Side-chain swaps in a minibinder designed against Streptomyces EspC

A glutamate set among aromatic side chains lay at the centre of a helical site on the target, the type VII (ESX) excreted virulence factor EspC from Streptomyces. All structures and binding effects described here were computed, not measured.

Target sequence: MSDIEALLTELSGLRAARPTGPDGVEALLARARSAAGRWADVLYDVRRSAQGQVGPRADAALEVAFRRAEESYVELEIALADCSRGRPGGH

Starting binder, 65 residues: SPEEIALAALEGELKRVRLQAAETTVKLRDAEDEGAPDEVVDALRAELNDLYDQIDGLHTKIRNV

Co-folded model of the target and the binder:
Amino acid sequence: MSDIEALLTELSGLRAARPTGPDGVEALLARARSAAGRWADVLYDVRRSAQGQVGPRADAALEVAFRRAEESYVELEIALADCSRGRPGGH
Amino acid sequence: SPEEIALAALEGELKRVRLQAAETTVKLRDAEDEGAPDEVVDALRAELNDLYDQIDGLHTKIRNV
């Protein structure tokens, strides 16, 4: 199974998730952050594979897609850190 | 193996730089929301862009292990 196929399987599981309570939401955010990091890894590899095979417009778009994926990971990191800060002692 | 150790170190560094990017993003938002001087905002943007350049470089290193 390719890394892309494994990611698609995890994304399906994330869409099906039905978290309950703040601990459930935090766990979901952690899974989403992990998936976003893998997506950024995949887009890096896609861009590298396309280099020399696509024109400048496509290459520039792939660079932006990669940067946007990294930014998505960063936003999930912020959200997760905020959720974790908001629960001293947890419950 | 040496390759496995190197990869683990690079993955750890990627996580660290991503965390720095999150911290810098929050600082930038706070500065913008507070109306900080343009010089402060521009410095934070430059720092954040440097962190994303480091992330790109780490992906290259990881791929080449």

That glutamate, target E70, met both binder helices. On helix 1, binder R18 formed salt bridges with target D41 and E70, binder L19, A22, T25 and V26 lay along target E77 and I78, and binder R29 paired with target E75. Helix 2 presented N49, Y52, I55, D56, H59, T60 and R63 to a surface that included target Y44, F66, R67 and E70. Each mutant was made from and compared with the current lead, initially the starting binder.

1. The variant with R18->L and R29->K was predicted to be far less able to bind the target. Binder R18 had bridged target D41 and E70 while resting against Y73, and binder R29 had paired with target E75. The mutant could not be placed reliably, so its contacts were unknown. Lysine keeps a positive charge whereas leucine has none, making position 18 the likelier cause.

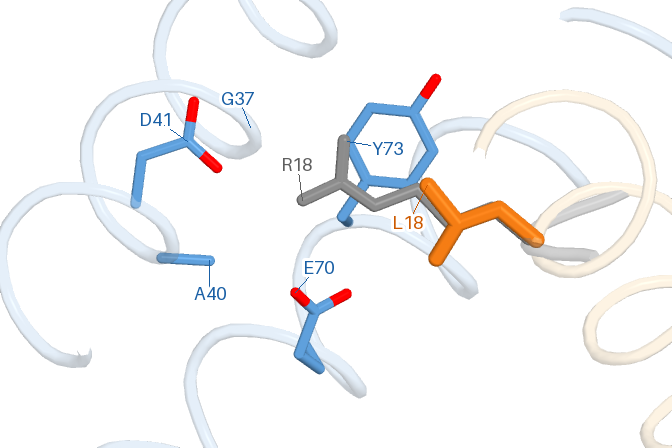
Binder R18->L, overlaid on the earlier design's pose near target D41, E70 and Y73, with the old side chain gray, the new one orange and target residues blue. Throughout, dashed lines are the polar contacts of just the one model drawn; only those that persist from model to model count as bonds in the text.

2. The binder bearing R29->S and R63->H was expected to hold the target less well than the current lead. The short serine lost the salt bridge to target E75 and found no stable partner. Near the end of helix 2, H63 still lay against target Y44 and R48 but lacked arginine's bridge to D45. Either missing charge pair could have explained the decline.

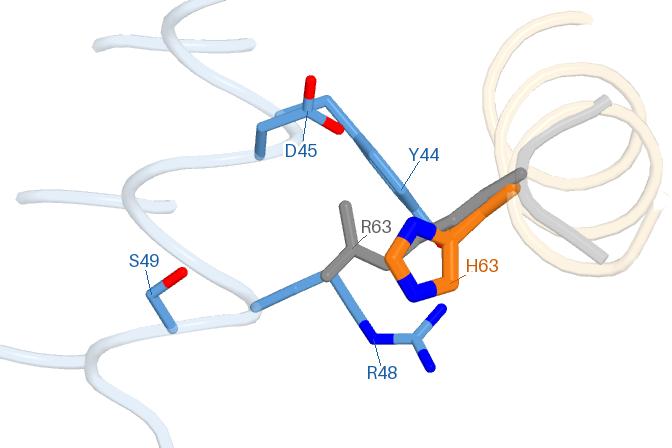
Binder R63->H beside target Y44, D45 and R48.

3. Together, Y52->N and H59->Y were predicted to weaken binding. The ring of binder Y52 had covered target R67, E70, E71 and V74, whereas asparagine reached only R67. Binder Y59 kept histidine's partners, adding contact with target A40 and a hydrogen bond to D41. Target R67 gained a salt bridge with binder D56 and lost its hydrogen bond to binder N49. Reduced packing at position 52 seemed the most plausible cost.

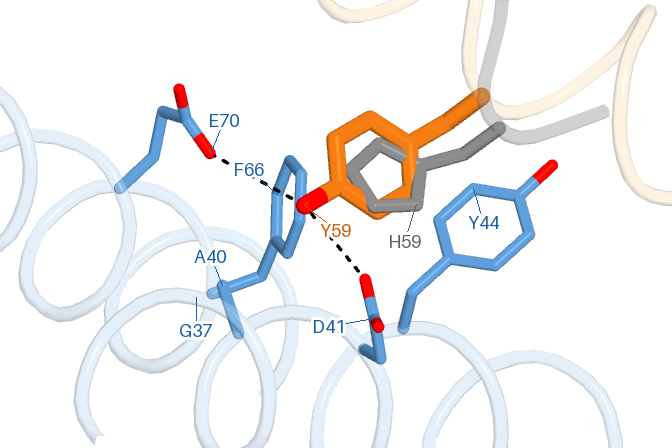
Binder H59->Y among target A40, D41, Y44, F66 and E70.

4. For R18->I with Y52->D, the predicted outcome was a large loss of affinity. No dependable model of the complex emerged. Isoleucine could not reproduce arginine's salt bridges to target D41 and E70, and aspartate put a negative charge where a ring had rested on target E70 and E71. Both swaps appeared ill suited to this acidic patch.

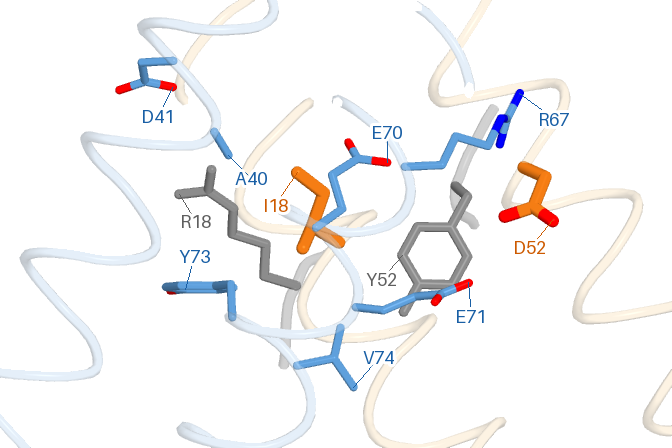
Binder R18->I and Y52->D with target D41, R67, E70, E71, Y73 and V74.

5. The V26->L and Y52->Q mutant was computed to be much less capable of binding, and its position on the target was uncertain. Binder V26 had touched target I78, where a longer leucine might have been crowded. Glutamine lacked the flat face that Y52 had laid across target R67, E70, E71 and V74. The two effects could not be separated.

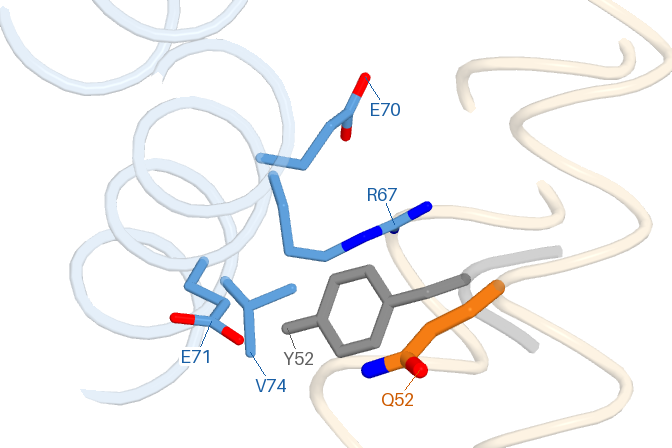
Binder Y52->Q near target R67, E70, E71 and V74.

6. With A22->G and Y52->T, the binder was expected to attach far more weakly than the current lead. No trustworthy bound arrangement was found. Glycine removed the methyl group that had touched target E77 and may have loosened helix 1. Threonine, short and branched, was unlikely to span the surface that tyrosine had covered between target R67 and V74.

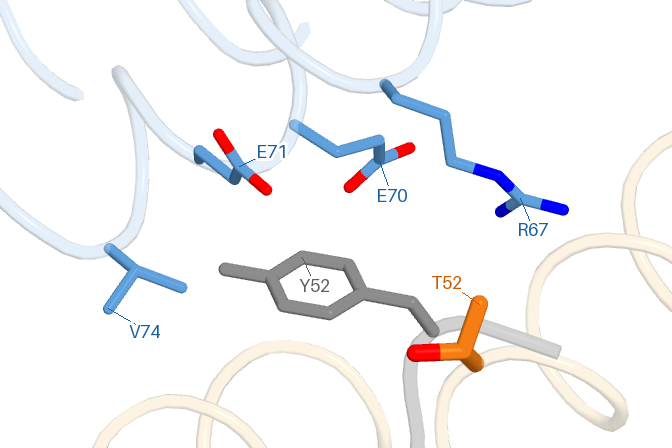
Binder Y52->T alongside target R67, E70, E71 and V74.

7. In the calculations, Y52->L with D56->N greatly weakened binding and left the new contacts unresolved. Binder D56 had rested against target F66, and asparagine preserved its size though not its charge. Leucine offered a nonpolar side chain without tyrosine's ring or hydroxyl. Hydrophobicity alone may therefore have been insufficient at position 52, although the second swap could have contributed.

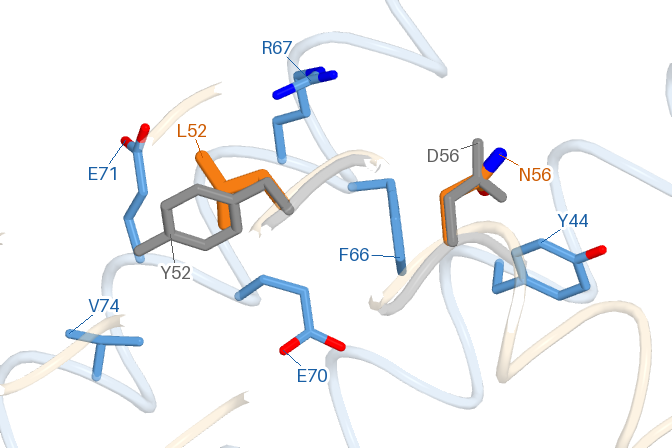
Binder Y52->L and D56->N with target Y44, F66, R67, E70, E71 and V74.

8. For I55->M with H59->E, the prediction was a steep fall in affinity, with no reliable placement of the binder. Binder I55 had leaned on target E70, while H59 had hydrogen-bonded to it and nestled against target D41, Y44 and F66. A glutamate between D41 and E70 would probably have been repelled, and it offered no ring to the aromatic neighbours. Methionine's share was unknown.

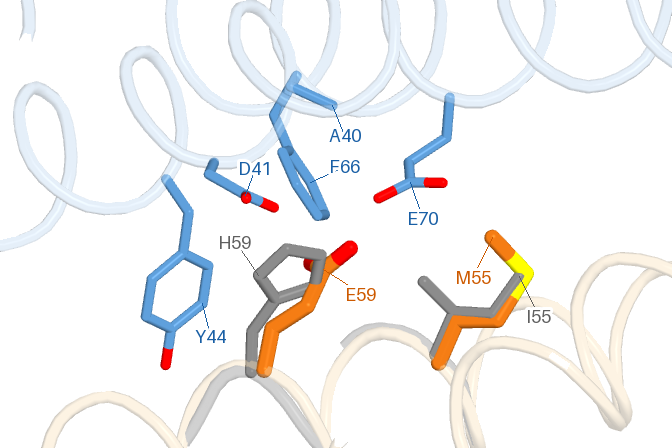
Binder I55->M and H59->E, overlaid on the earlier design's pose near target D41, Y44, F66 and E70.

9. The variant carrying N49->D and T60->R was predicted to be better able to bind the target. At binder position 49, a hydrogen bond to target R67 became a salt bridge. Binder T60 had hydrogen-bonded to target Y44, which R60 merely grazed. The new charge pair was the more evident explanation, though neither swap was tested alone. Both were carried forward in the current lead.

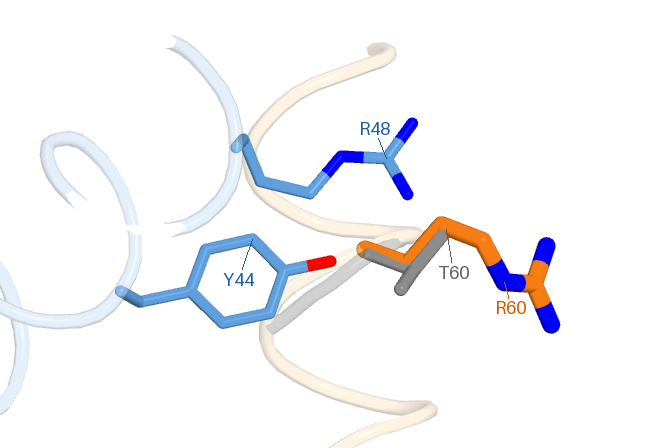
Binder T60->R beside target Y44 and R48.

10. The binder bearing R29->A and R63->K was modelled as binding less tightly than the current lead. Alanine gave up the salt bridge to target E75 and made no lasting contact. Lysine kept the bridge to target D45 but no longer lay against the like-charged R48, and binder A21 settled onto target V74. As in mutant 2, a decline accompanied the removal of R29, suggesting that its charge pair mattered.

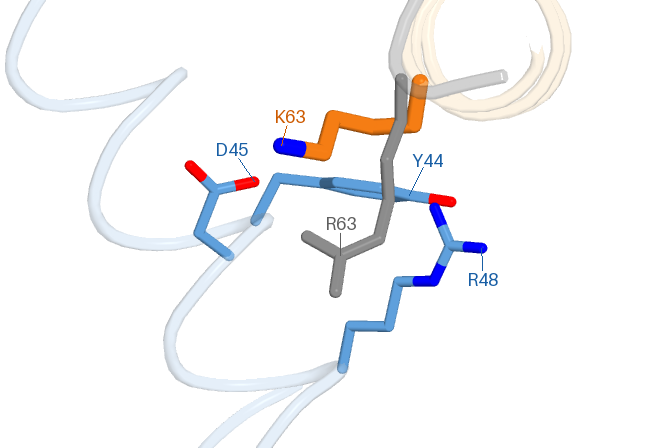
Binder R63->K near target Y44, D45 and R48.

11. The combination of R18->Y, A22->M and Y52->R was predicted to weaken binding severely, and no bound geometry could be trusted. Tyrosine at binder position 18 could not form the salt bridge to target E70. Methionine added bulk where alanine had just brushed target V74, E77 and I78. Arginine at position 52 might have suited target E70 and E71, but it removed the ring and risked repelling target R67.

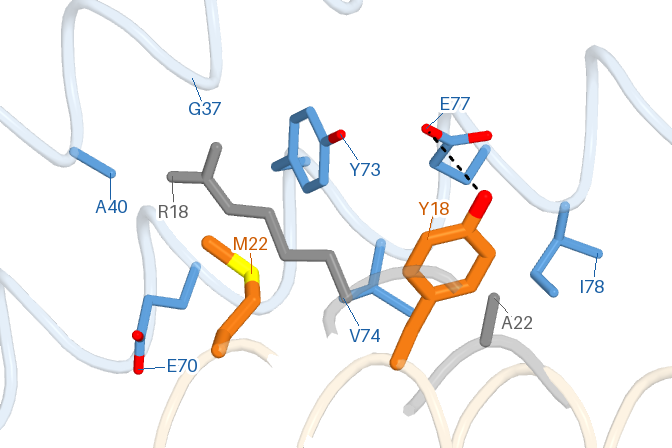
Binder R18->Y and A22->M with target E70, Y73, V74, E77 and I78.

12. For D56->E with R60->E, the predicted outcome was a gain of affinity. In the current lead, binder D56 had paired with target R47 and touched F66. The longer E56 kept both contacts and reached target Y44, despite approaching the like-charged E63. Where R60 had only skimmed target Y44, E60 hydrogen-bonded to it and formed a salt bridge with target R48. Binder R18 also regained its bridge to target D41. Acidic side chains with this reach appeared to suit the basic patch, and the mutant became the current lead.

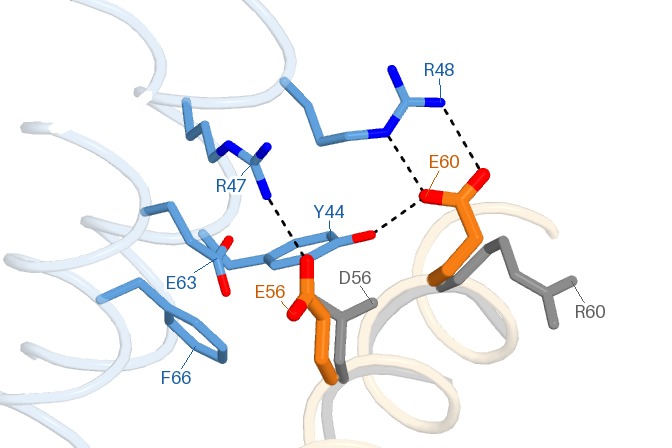
Binder D56->E and R60->E among target Y44, R47, R48, E63 and F66.

13. The A21->W and E56->I variant was expected to be less able to bind. Binder A21, on helix 1, had scarcely reached target V74, whereas tryptophan spread over R67, E70, E71 and V74, the patch used by binder Y52. That tyrosine lost target E70 and E71 and met F66, while binder D49 lost its bridge to target R67. I56 forfeited the bridge to target R47 and only grazed Y44 and F66. Competition between the rings and the lost charge pairs were both plausible costs.

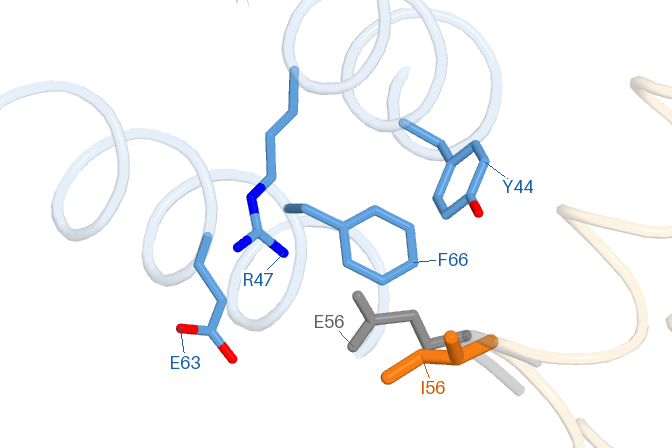
Binder E56->I beside target Y44, R47, E63 and F66.

14. With L19->M and A21->I, the binder was predicted to grip the target less well than the current lead. Methionine lay against target E77 as leucine had, and isoleucine made fuller contact with target V74 than alanine. However, binder Y52 lost target V74, binder D49 lost its bridge to target R67, and binder E56 left target Y44. Added bulk at position 21 again seemed to disturb helix 2's contacts.

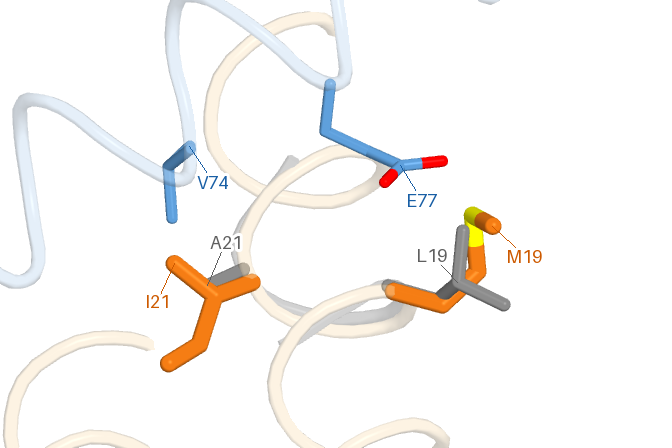
Binder L19->M and A21->I near target V74 and E77.

15. In the calculations, R18->N, T25->I and V26->I together sharply weakened binding. The complex was too uncertain for contacts to be assigned. Asparagine lacked the length and charge with which binder R18 had engaged target D41, E70 and Y73. Binder T25 and V26 had both rested on target I78, so the isoleucines were chemically reasonable there, although crowding could not be excluded.

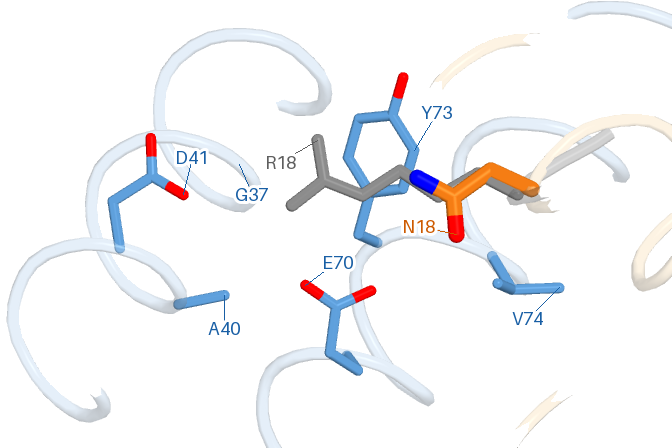
Binder R18->N with target D41, E70, Y73 and V74.

16. For R18->V, A22->H and D49->Q, the computed result was a large drop in affinity, without a credible docked structure. Valine and glutamine removed the charges that had paired with target D41 and E70 and with target R67, respectively. Histidine introduced a ring where alanine had fitted against target E77. Every replacement of R18 had fared very poorly, though always alongside other swaps.

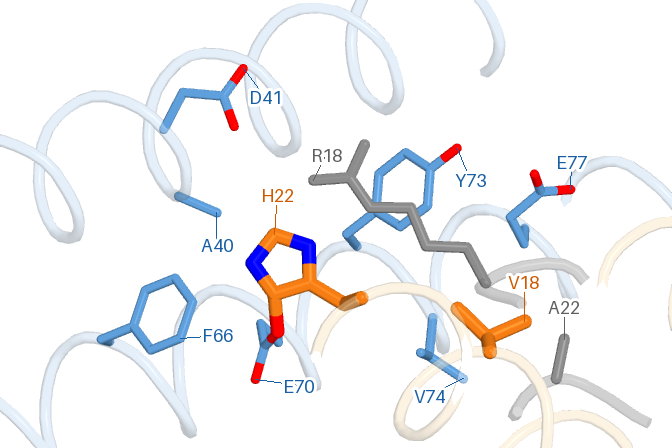
Binder R18->V and A22->H near target D41, E70, Y73, V74 and E77.

17. The variant with H59->Y, E60->K and K61->R was predicted to bind more strongly. Binder Y59 retained histidine's contacts, including the hydrogen bond to target E70, and added packing against A40 and E70. K60 lost the bridge to target R48 but made a backbone hydrogen bond with Y44, and position 61 had no consistent partner before or after. Binder R63 gained a bridge to target D41 and contact with Y44, as binder R18 and E56 lost those respective contacts, and binder A21 closed onto target V74. The fuller packing may have outweighed the losses, which would also point to Y52->N as the liability in mutant 3. All three swaps entered the current lead.

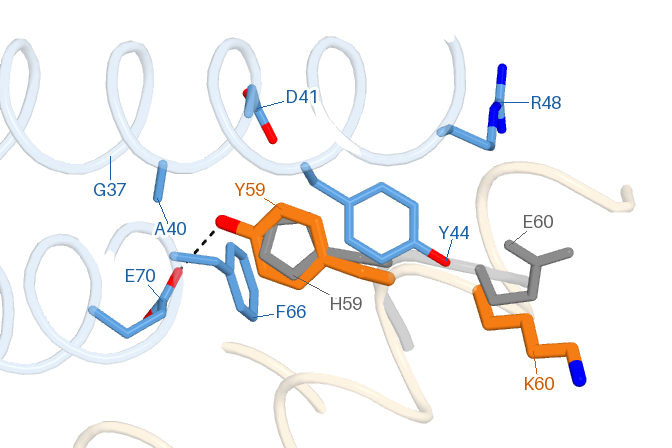
Binder H59->Y and E60->K among target A40, D41, Y44, R48, F66 and E70.

18. The binder bearing L19->S and R63->K was expected to bind about as well as the current lead. Serine exchanged leucine's packing against target E77 for a hydrogen bond, and binder A22 shifted from target E77 to I78. Lysine left target R48 but preserved the bridges to D41 and D45 and the contact with Y44. Its apparent adequacy suggested that R29->A had caused the decline in mutant 10. Neither swap was retained.

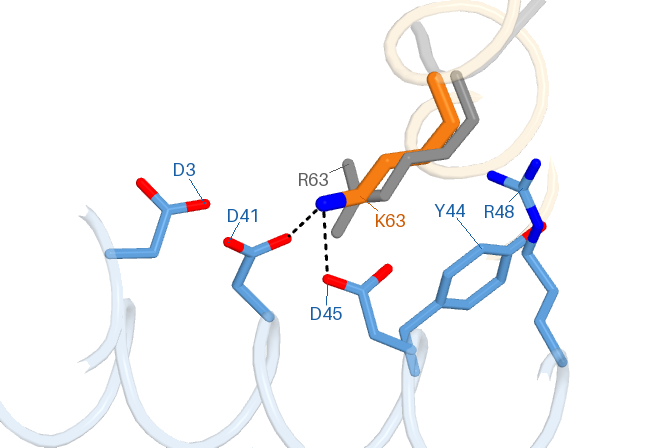
Binder R63->K beside target D41, Y44, D45 and R48.

19. Together, R29->Q and E56->I were predicted to weaken binding. Glutamine only brushed target E75, with which arginine had formed a salt bridge. Isoleucine lay against target Y44 and F66 and removed the like charge near E63, but sacrificed the bridge to R47. The nonpolar contact apparently did not make up for the lost charge pairs, and the current lead stood.

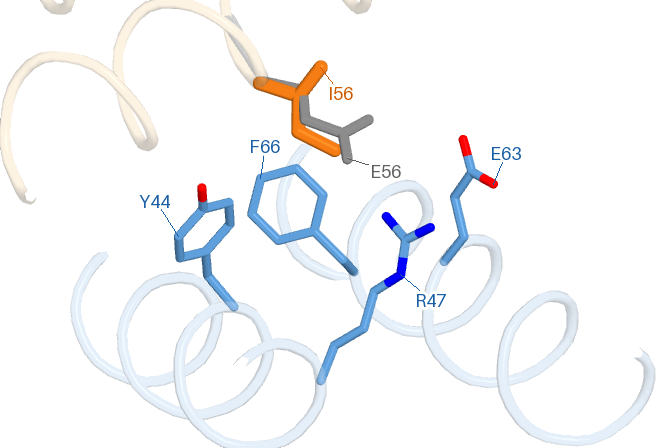
Binder E56->I with target Y44, R47, E63 and F66.

The best design overall was mutant 17, which was predicted to bind far better than the starting binder and had a confidently modelled interface. Its net swaps were N49->D, D56->E, H59->Y, T60->K and K61->R, all on helix 2.

Final binder sequence: SPEEIALAALEGELKRVRLQAAETTVKLRDAEDEGAPDEVVDALRAELDDLYDQIEGLYKRIRNV

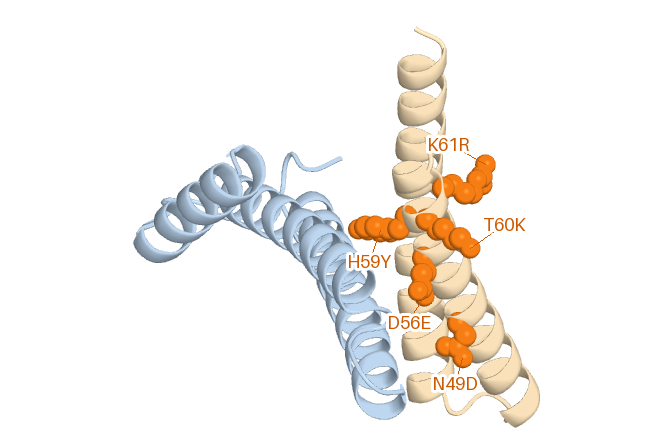
The whole final complex, with the target pale blue, the binder pale orange and side chains that differ from the start shown as orange spheres.

Because swaps always came in groups, the preferences of this target were inferred from patterns across mutants. At the centre, the predictions favored a long, positive arginine at binder position 18 to pair with target E70 and lie on Y73, and a broad tyrosine at 52 to cover target R67, E70, E71 and V74. Position 59 suited a hydrogen-bonding ring, tyrosine in the best design, between target D41, Y44, F66 and E70.

Around this centre, the predictions favored complementary charges: arginine at binder 29 for target E75, aspartate at 49 for target R67, an acid at 56 for target R47, and arginine or lysine at 63 for target D41 and D45. Compact side chains at binder 21, 22, 25 and 26 fitted along target V74, E77 and I78, while binder 19 and 60 tolerated varied chemistry. The predictions argued against replacing binder R18 or Y52, enlarging position 21, placing an acid at 59, or exchanging the outer salt bridges for neutral side chains.